Nanobody substitutions against an archaeal core-binding domain

The target was a core-binding (CB) domain-containing protein from Archaea, of which the sequence used may represent a single domain. The site was a largely helical surface, spanning residues from Glu14 to Arg51 as well as Trp73 and Lys77, together with the loop from Val78 to Pro82.

Target sequence: MAEEERKPFVEKCEAILDEFYDYLVDEKSLSERTANSHYQVIHIFNEFLARQTDVGDYSEVTKGIANTYFKQWYRRKVWGGPNIDRISITLKKFFLFLKEKKGIHNKKVLEE

Starting nanobody (VHH): EVQLVESGGGLVQAGGSLRLSCVASGITEEMRSLAWYRQPPGNERDWVATIRKSKTLYADSVKGRFTVSRDNAKNTLYLQMNSLEPEDTATYYCWDLEDLIWGQGTLVTVSS

Modelled complex:
């Protein structure tokens, strides 16, 4: 995908990610170390969405994209990065934040 | 395509200062997201700081003591470390968050 076509989506995601970090620290009282761990997973997730998918909004994310494709891509691309076992925990926290604070609903990602 | 080389590590006494450099090649965008991590002996890599276009984030343990900056003309990311403590002993890595490339690391040892 061309960088210009992705720019509005990337900028929106960057703003939301900064809000998510503040939410974790300020409202959920997580340490900055723990909040950064979640922040970084979501940063990597946003790069994956922008570069590897057609997604233009978080409501369009499927369970296959979030759990299968992202984890497979992550294993290939992220050497020495955050532990892959924490990805599911982070994604659930993030999509709950999207629902509660941004009004963005995605029941598919939040379901067991 | 992106390659990162850290330098500036060494032995320093507690209370001292050290400046690390990360020289990047293959970067095509001025405002890429870059980060510093560190790996204490026997432990996993731990986040130190992230620099983005509009925001710089620090781990709580280094706030006020460490400063991240960059020189785009030299494609170099810096980590200024002041008031060093023995707990800061680690191998320090820079990381390109967009292409997910790590540098080789530079060792910092802080003696009491």
């Amino acid at each position: 995908m061309a960088e210009e076509e992705r720019k509005p989506f990337v900028e929106k995601c960057e703003a939301i990610l900064d809000e998510f970090y503040d939410y974790l620290v300020d409202e959920k009282s997580l340490s900055e170390r723990t909040a950064n761990s979640h922040y970084q997973v979501i940063h990597i997730f946003n790069e994956f969405l922008a570069r590897q998918t057609d997604v233009g909004d978080y409501s369009e994310v499927t369970k296959g994209i979030a759990n299968t494709y992202f984890k497979q891509w992550y294993r290939r691309k992220v050497w020495g990065g955050p532990n892959i076992d924490r990805i599911s925990i982070t994604l659930k926290k993030f999509f709950l934040f999207l629902k509660e604070k941004k009004g963005i609903h995605n029941k598919k990602v939040l379901e067991e | 395509e992106v390659q990162l080389v850290e330098s500036g590590g060494g032995l320093v006494q507690a209370g001292g200062s050290l400046r690390l450099s990360c020289v990047a090649s293959g970067i095509t965008e001025e405002m890429r997201s870059l980060a510093w991590y560190r790996q204490p002996p026997g432990n996993e890599r731990d986040w130190v700081a992230t620099i983005r276009k509009s925001k710089t984030l620090y781990a709580d343990s280094v706030k006020g003591r460490f400063t991240v900056s960059r020189d785009n003309a030299k494609n170099t990311l810096y980590l200024q470390m002041n008031s060093l403590e023995p707990e800061d002993t680690a191998t320090y890595y820079c990381w390109d968050l967009e292409d997910l490339i790590w540098g080789q690391g530079t060792l910092v040892t802080v003696s009491s």

All structures and outcomes here came from computation, so the effects are plausible predictions that no experiment has checked. Residues are numbered sequentially along each chain, without an antibody numbering scheme. Every substitution was made in the binder, and each step was built on and compared with the reference, meaning the best design up to that point.

Relative to the starting design, p.Lys55Asn was predicted to make the interaction neither stronger nor weaker. In CDR2, Lys55 had rested against target Asp18 and formed a salt bridge with Asp22. Asparagine hydrogen-bonded to Asp18 instead, while binder Thr50 gained a hydrogen bond to target Gln40. These bonds may have offset the lost charge pair. The reference was unchanged.

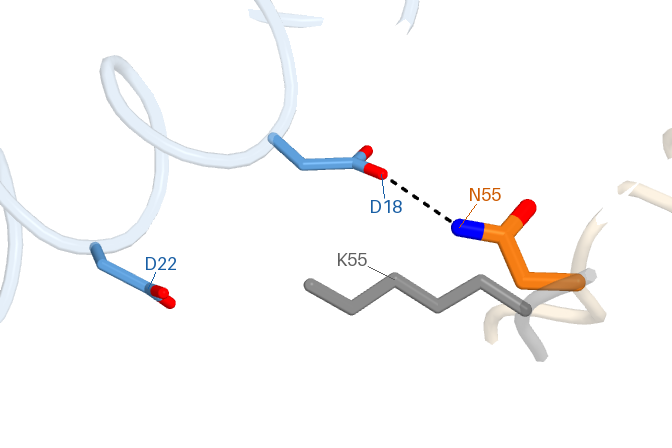
The p.Lys55Asn substitution beside target Asp18 and Asp22, with the old side chain in gray, the new one in orange and target residues in blue. Throughout, dashed lines are the polar contacts of just the one model drawn; only those that persist from model to model count as bonds in the text.

Versus the reference, p.Lys55Arg/p.Leu100Ile was predicted to bind worse. The variant could not be placed reliably, so its contacts were unknown. Arginine preserved the charge facing target Asp22, whereas isoleucine moved the branch point of a CDR3 side chain that had nestled against target Ile44, Trp73 and Val78. A poorer fit there was plausible, but this step could not separate the substitutions. Neither was kept.

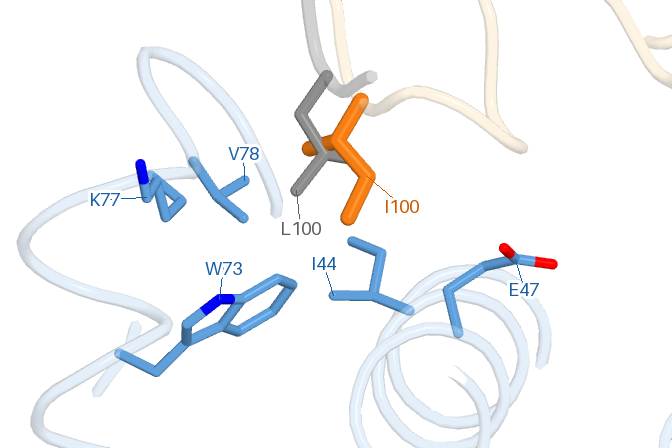
The p.Leu100Ile substitution with target Ile44, Trp73 and Val78.

With p.Leu100Asp, the binder was expected to hold the target less avidly. No dependable pose emerged. Aspartate put a charge where leucine had met the nonpolar side chains of target Ile44, Trp73 and Val78, and stripping water from a carboxylate in such surroundings is usually costly. Leu100 stayed.

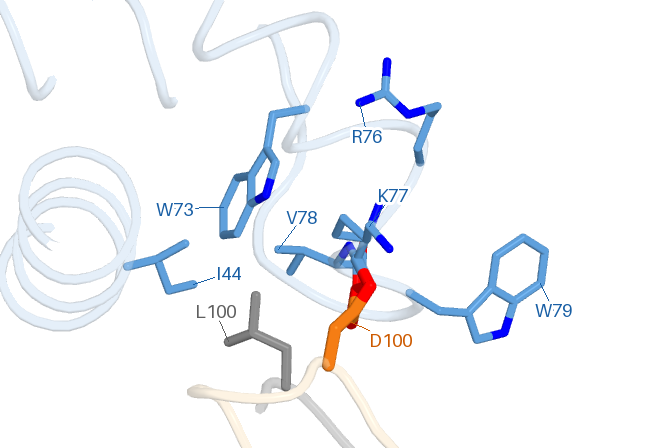
The p.Leu100Asp substitution near target Ile44, Trp73 and Val78.

Relative to the reference, p.Leu57His strengthened the predicted interaction. This CDR2 leucine had lain against target Tyr39. Histidine leaned on target Tyr21 and hydrogen-bonded to Tyr21 and Glu32, suggesting that a polar ring suited this mixed aromatic and acidic patch. Binder Trp47 also came against target Glu32, and binder Leu97 against target Gln40, while binder Arg32 no longer sat near the like-charged target Arg51. This variant became the reference.

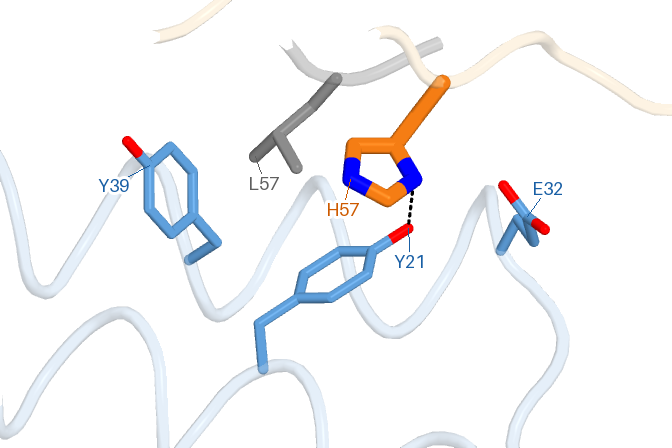
The p.Leu57His substitution among target Tyr21, Glu32 and Tyr39.

Versus that design, p.Glu98Asn/p.Leu100Gly bound far worse in the prediction. Its position on the target was uncertain. Of these CDR3 substitutions, asparagine removed a negative charge near target Glu47, while glycine deleted the side chain that had covered target Ile44 and Trp73. Lost nonpolar contact and a floppier loop seemed the likelier explanation, although the pairing left this open. The variant was dropped.

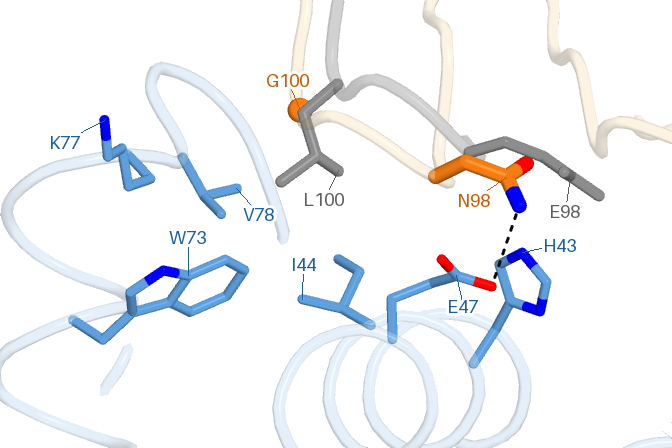
The p.Glu98Asn/p.Leu100Gly substitutions with target Glu47, Ile44 and Trp73.

With p.Trp95Pro, the modelled binder held the target much less avidly. In the reference, this tryptophan at the base of CDR3 spanned target Ile44, Val78, Gly81 and Pro82. The variant had no trustworthy pose. Proline could not cover the same area and may also have distorted the strand leading into CDR3. Trp95 was retained.

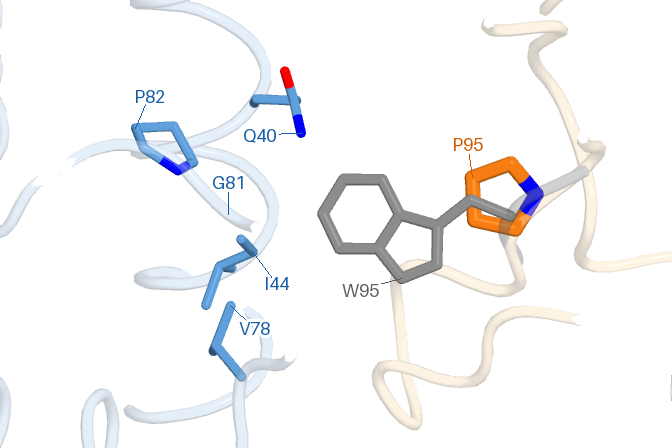
The p.Trp95Pro substitution facing target Ile44, Val78, Gly81 and Pro82.

Relative to the reference, p.Ser33Tyr was predicted to make the interaction stronger. The small CDR1 serine had hydrogen-bonded to target Tyr39, whereas tyrosine laid its ring against Tyr39 and His43, probably filling space that serine left open. Binder Lys55 gained a salt bridge with target Asp18, though binder Trp95 lost contact with target Ile44. Tyr33 was carried forward.

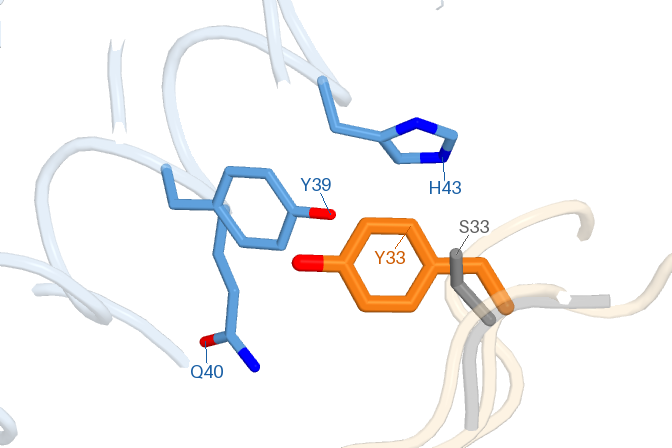
The p.Ser33Tyr substitution beside target Tyr39 and His43.

Versus the new reference, p.Tyr33Lys was computed to bind far worse. No reliable arrangement of the complex was found. A flexible, charged chain was presumably a poor replacement for a flat ring against target Tyr39 and His43, even with acidic residues in the vicinity. Tyrosine remained.

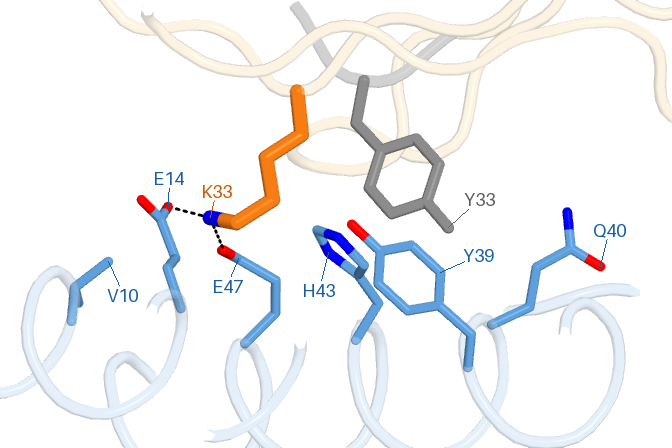
The p.Tyr33Lys substitution with target Glu14, Tyr39, His43 and Glu47.

With p.Leu97His/p.Glu98Tyr, the binder was expected to engage the target far less avidly. In CDR3, Leu97 had pressed against target Gln40 and His43, with a backbone hydrogen bond to His43, and Glu98 had sat near target Glu47. Neighbouring rings might have crowded this helix face, but without a credible pose neither substitution could be singled out. Both were discarded.

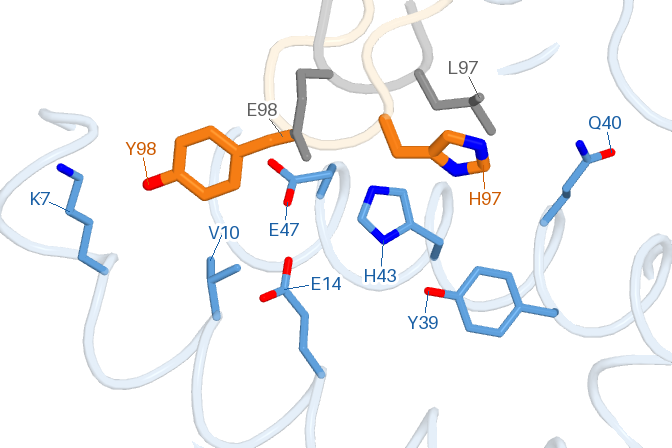
The p.Leu97His/p.Glu98Tyr substitutions near target Gln40, His43 and Glu47.

Relative to the reference, p.Tyr58Asn/p.Leu97Trp greatly weakened the predicted interaction. Again the binder could not be positioned with confidence. Tyr58 in CDR2 had only grazed target Glu32, so the bulk of tryptophan against target Gln40 and His43 was the more obvious suspect. However, Leu97 was never replaced alone, and Tyr58 could have supported the binder's own fold. The reference stood.

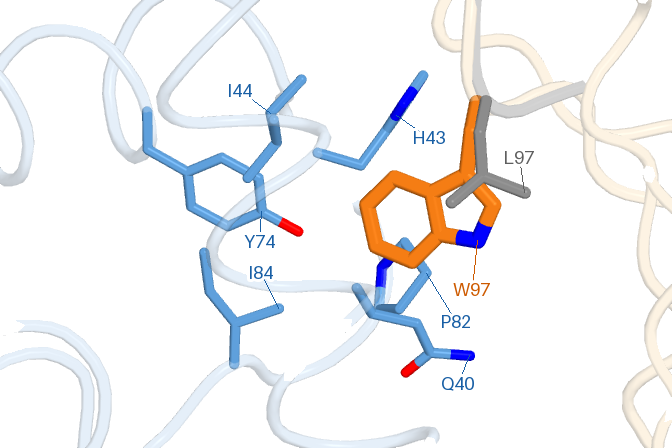
The p.Leu97Trp substitution with target Gln40, His43 and Ile44.

Versus the reference, p.Glu98Asn on its own was predicted to bind better. Glutamate had faced the like charge of target Glu47. Asparagine hydrogen-bonded to that residue, and its backbone bonded to target Arg51, so a likely repulsion had become an attraction. Binder Tyr33 and Tyr37 gained contact with target Gln40, and binder His57 with target Tyr39, while the salt bridge from binder Lys55 to target Asp18 disappeared. Asn98 was adopted. The result also pointed to Gly100 as the liability in the earlier pairing, although that variant had lacked Tyr33.

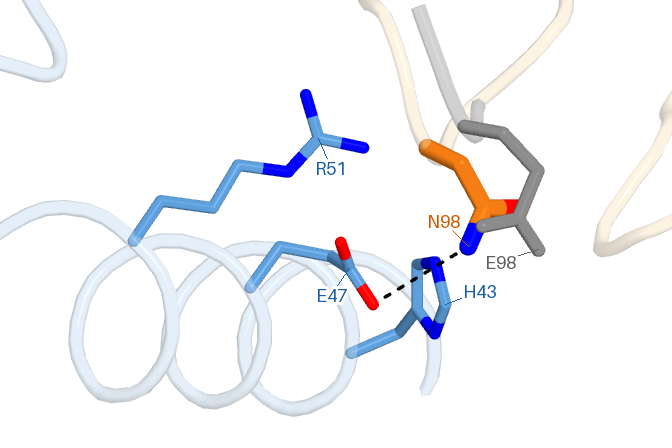
The p.Glu98Asn substitution beside target His43, Glu47 and Arg51.

With p.Thr50Ile/p.Lys53His, predicted binding became much less avid. The variant yielded no convincing pose. In CDR2, Thr50 had hydrogen-bonded to target Asn36 and Gln40, and Lys53 had formed a salt bridge with target Glu14. Isoleucine has no hydroxyl and histidine is shorter and mostly neutral, so either substitution could have cost a polar anchor. Neither was retained.

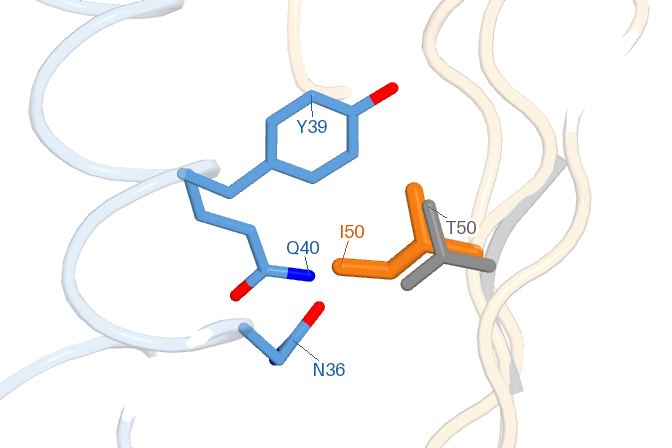
The p.Thr50Ile substitution, laid onto the reference pose, with target Asn36, Tyr39 and Gln40.

Relative to the reference, p.Leu100Met made the modelled interaction weaker. Leucine had contacted target Ile44, Trp73, Lys77 and Val78, and methionine kept Ile44 and Val78 but lost Trp73 and Lys77. Together with the earlier variants at this position, this suggested that the patch required leucine's shape as well as its hydrophobicity. Leucine was kept.

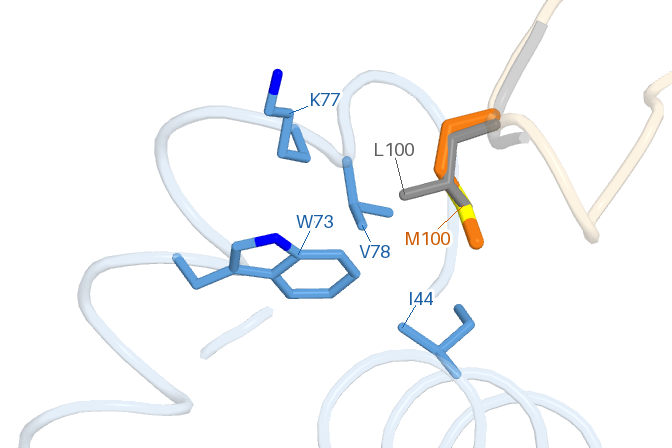
The p.Leu100Met substitution among target Ile44, Trp73, Lys77 and Val78.

Versus the reference, p.Glu29Ile/p.Lys55Arg was computed to bind better. Lys55 had by then only rested against target Asp18, and arginine added salt bridges with Asp18 and Asp22, as its broad guanidinium group allows. Position 29 in CDR1 had no persistent target contact before or after, and binder Trp47 lost contact with target Glu32. The new charge pairs offered an explanation, but the step isolated neither substitution. Both entered the reference.

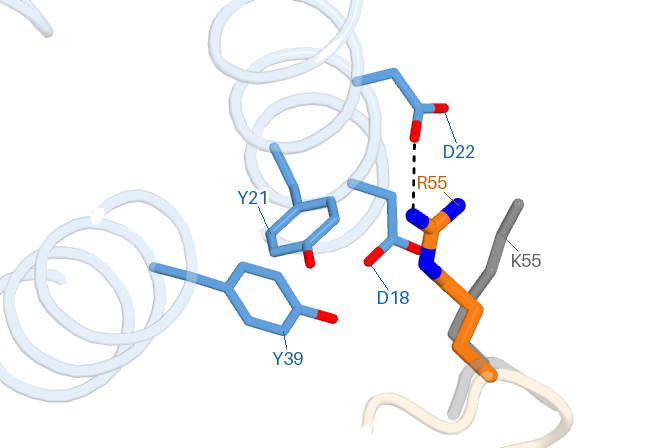
The p.Lys55Arg substitution facing target Asp18 and Asp22.

With p.Trp95Phe, the binder was predicted to hold the target far less avidly. Tryptophan had covered target Val78, Gly81 and Pro82, whereas phenylalanine only brushed Val78. Binder Trp102 also lost contact with target Gly80, and binder Tyr33 with target Gln40. Aromatic character alone was apparently insufficient, and the larger indole seemed necessary to reach the target loop. Trp95 stayed.

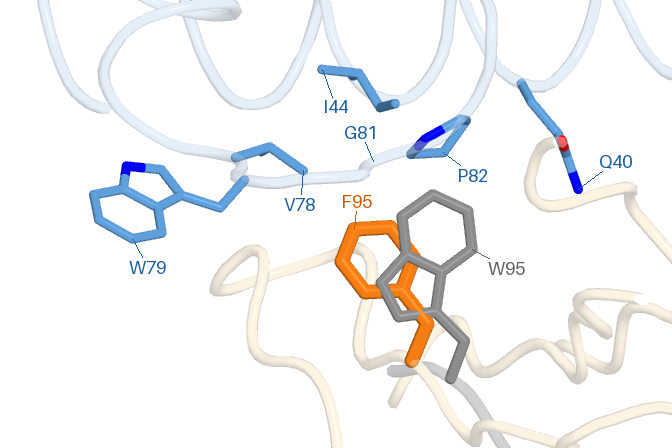
The p.Trp95Phe substitution beside target Val78, Gly81 and Pro82.

Relative to the reference, p.Arg52Gly was predicted to strengthen the interaction. This CDR2 arginine had formed a salt bridge with target Asp18 and a hydrogen bond to the backbone of Glu14, whereas glycine scarcely reached target Tyr39. Binder Tyr33 gained contact with target Leu17, and framework Trp47 met target Glu32 and hydrogen-bonded to Asn36. Against this, Tyr33 left target Gln40, binder Arg55 lost its salt bridge with Asp18, and binder Leu97 lost its backbone bond to target His43. The contacts did not clearly explain the gain, though removing a bulky side chain may have let its neighbours settle. Gly52 was carried forward.

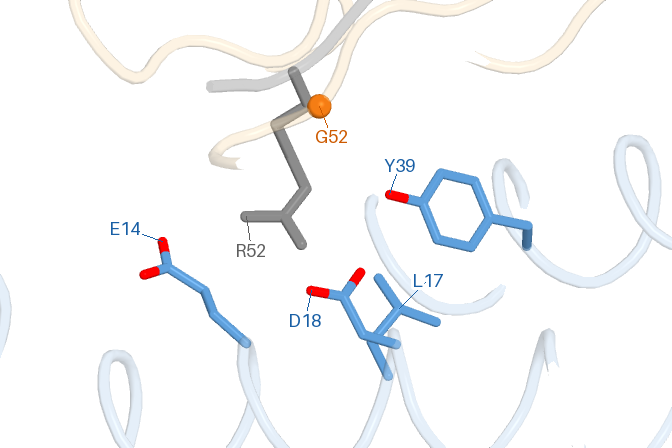
The p.Arg52Gly substitution with target Glu14, Leu17, Asp18 and Tyr39.

Versus the reference, p.Tyr33Phe bound about equally well in the model. Phenylalanine retained contact with target Leu17, Tyr39 and His43 and gave up only Glu14. The ring therefore appeared to matter more than the hydroxyl, consistent with the poorer predictions for serine and lysine. The reference kept Tyr33.

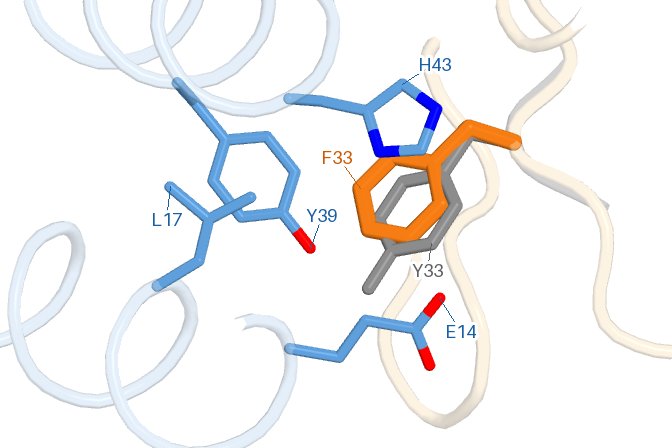
The p.Tyr33Phe substitution among target Glu14, Leu17, Tyr39 and His43.

With p.Ala35His, the binder was expected to bind much less avidly. Ala35, at the end of CDR1, had made only glancing contact with target Gln40. Histidine hydrogen-bonded to target Glu14 and lay against His43, but the whole binder had adopted a different pose. The original arrangement probably had no room for the ring, and the new contacts did not compensate. Alanine was retained.

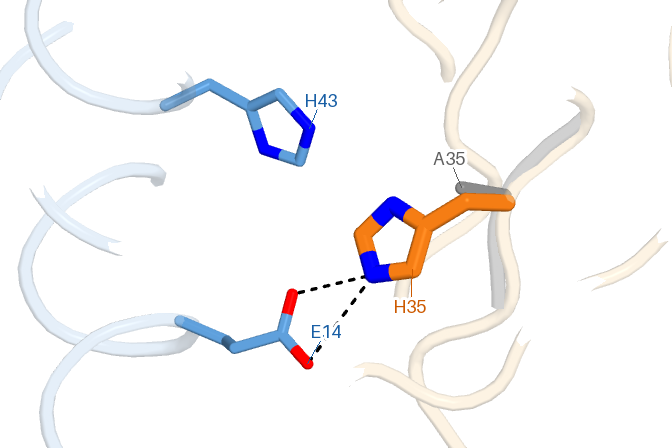
The p.Ala35His substitution with target Glu14 and His43, the reference binder superposed on the variant's pose.

Relative to the reference, p.Arg55Lys left the predicted interaction essentially unchanged. Both residues rested against target Asp18 and formed a salt bridge with Asp22, and Arg55 was kept. Their equivalence suggested that Ile100 had caused the loss with p.Lys55Arg/p.Leu100Ile. It also cast doubt on arginine as the source of the gain with p.Glu29Ile/p.Lys55Arg, although Gly52 had since altered its surroundings.

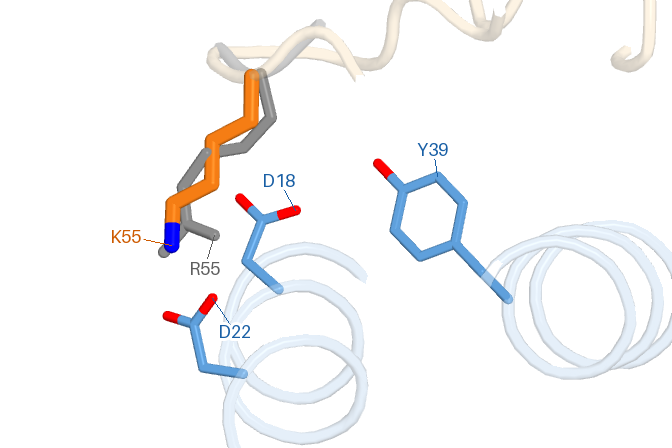
The p.Arg55Lys substitution near target Asp18, Asp22 and Tyr39.

The best design overall carried p.Glu29Ile/p.Ser33Tyr/p.Arg52Gly/p.Lys55Arg/p.Leu57His/p.Glu98Asn. It was predicted to bind far better than the starting nanobody, and its interface was modelled with confidence.

Final sequence: EVQLVESGGGLVQAGGSLRLSCVASGITIEMRYLAWYRQPPGNERDWVATIGKSRTHYADSVKGRFTVSRDNAKNTLYLQMNSLEPEDTATYYCWDLNDLIWGQGTLVTVSS

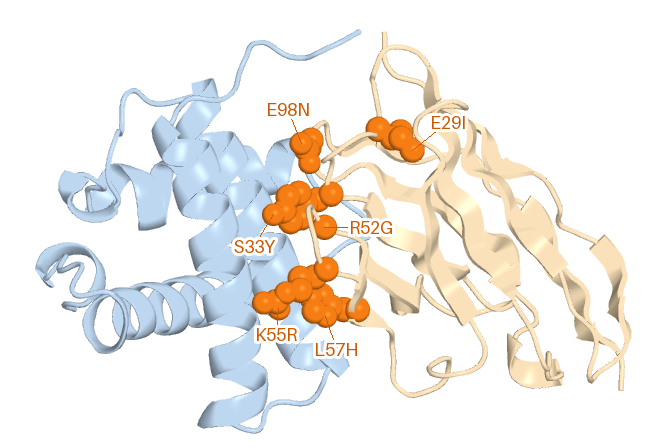
The whole final complex, with the target in pale blue, the binder in pale orange and side chains differing from the start as orange spheres.

For this target, the predictions favored closely fitted nonpolar side chains in CDR3: tryptophan at binder position 95 against target Val78, Gly81 and Pro82, and leucine at 100 against target Ile44, Trp73, Lys77 and Val78. Leu97 beside target Gln40 and Ile44 also seemed worth preserving, on evidence from paired substitutions only. Binder position 33 favored tyrosine or phenylalanine against target Leu17, Tyr39 and His43, position 57 histidine beside target Tyr21 and Tyr39, and position 98 a neutral amide near target Glu47. Small residues suited positions 35 and 52. Position 55 accepted lysine, arginine or asparagine facing the target's Asp18 and Asp22 patch, and Thr50 and Lys53 appeared useful, at least jointly, as polar partners for target Asn36, Gln40 and Glu14. Binder framework residues Tyr37, Asp46, Trp47, Lys63 and Trp102, and the salt bridge from binder Asp99 to target Arg51, also formed part of the interface but were never varied.

The predictions disfavored shrinking binder Trp95, reshaping or charging Leu100, placing lysine at 33 or bulk at 35, and leaving an acidic side chain opposite target Glu47.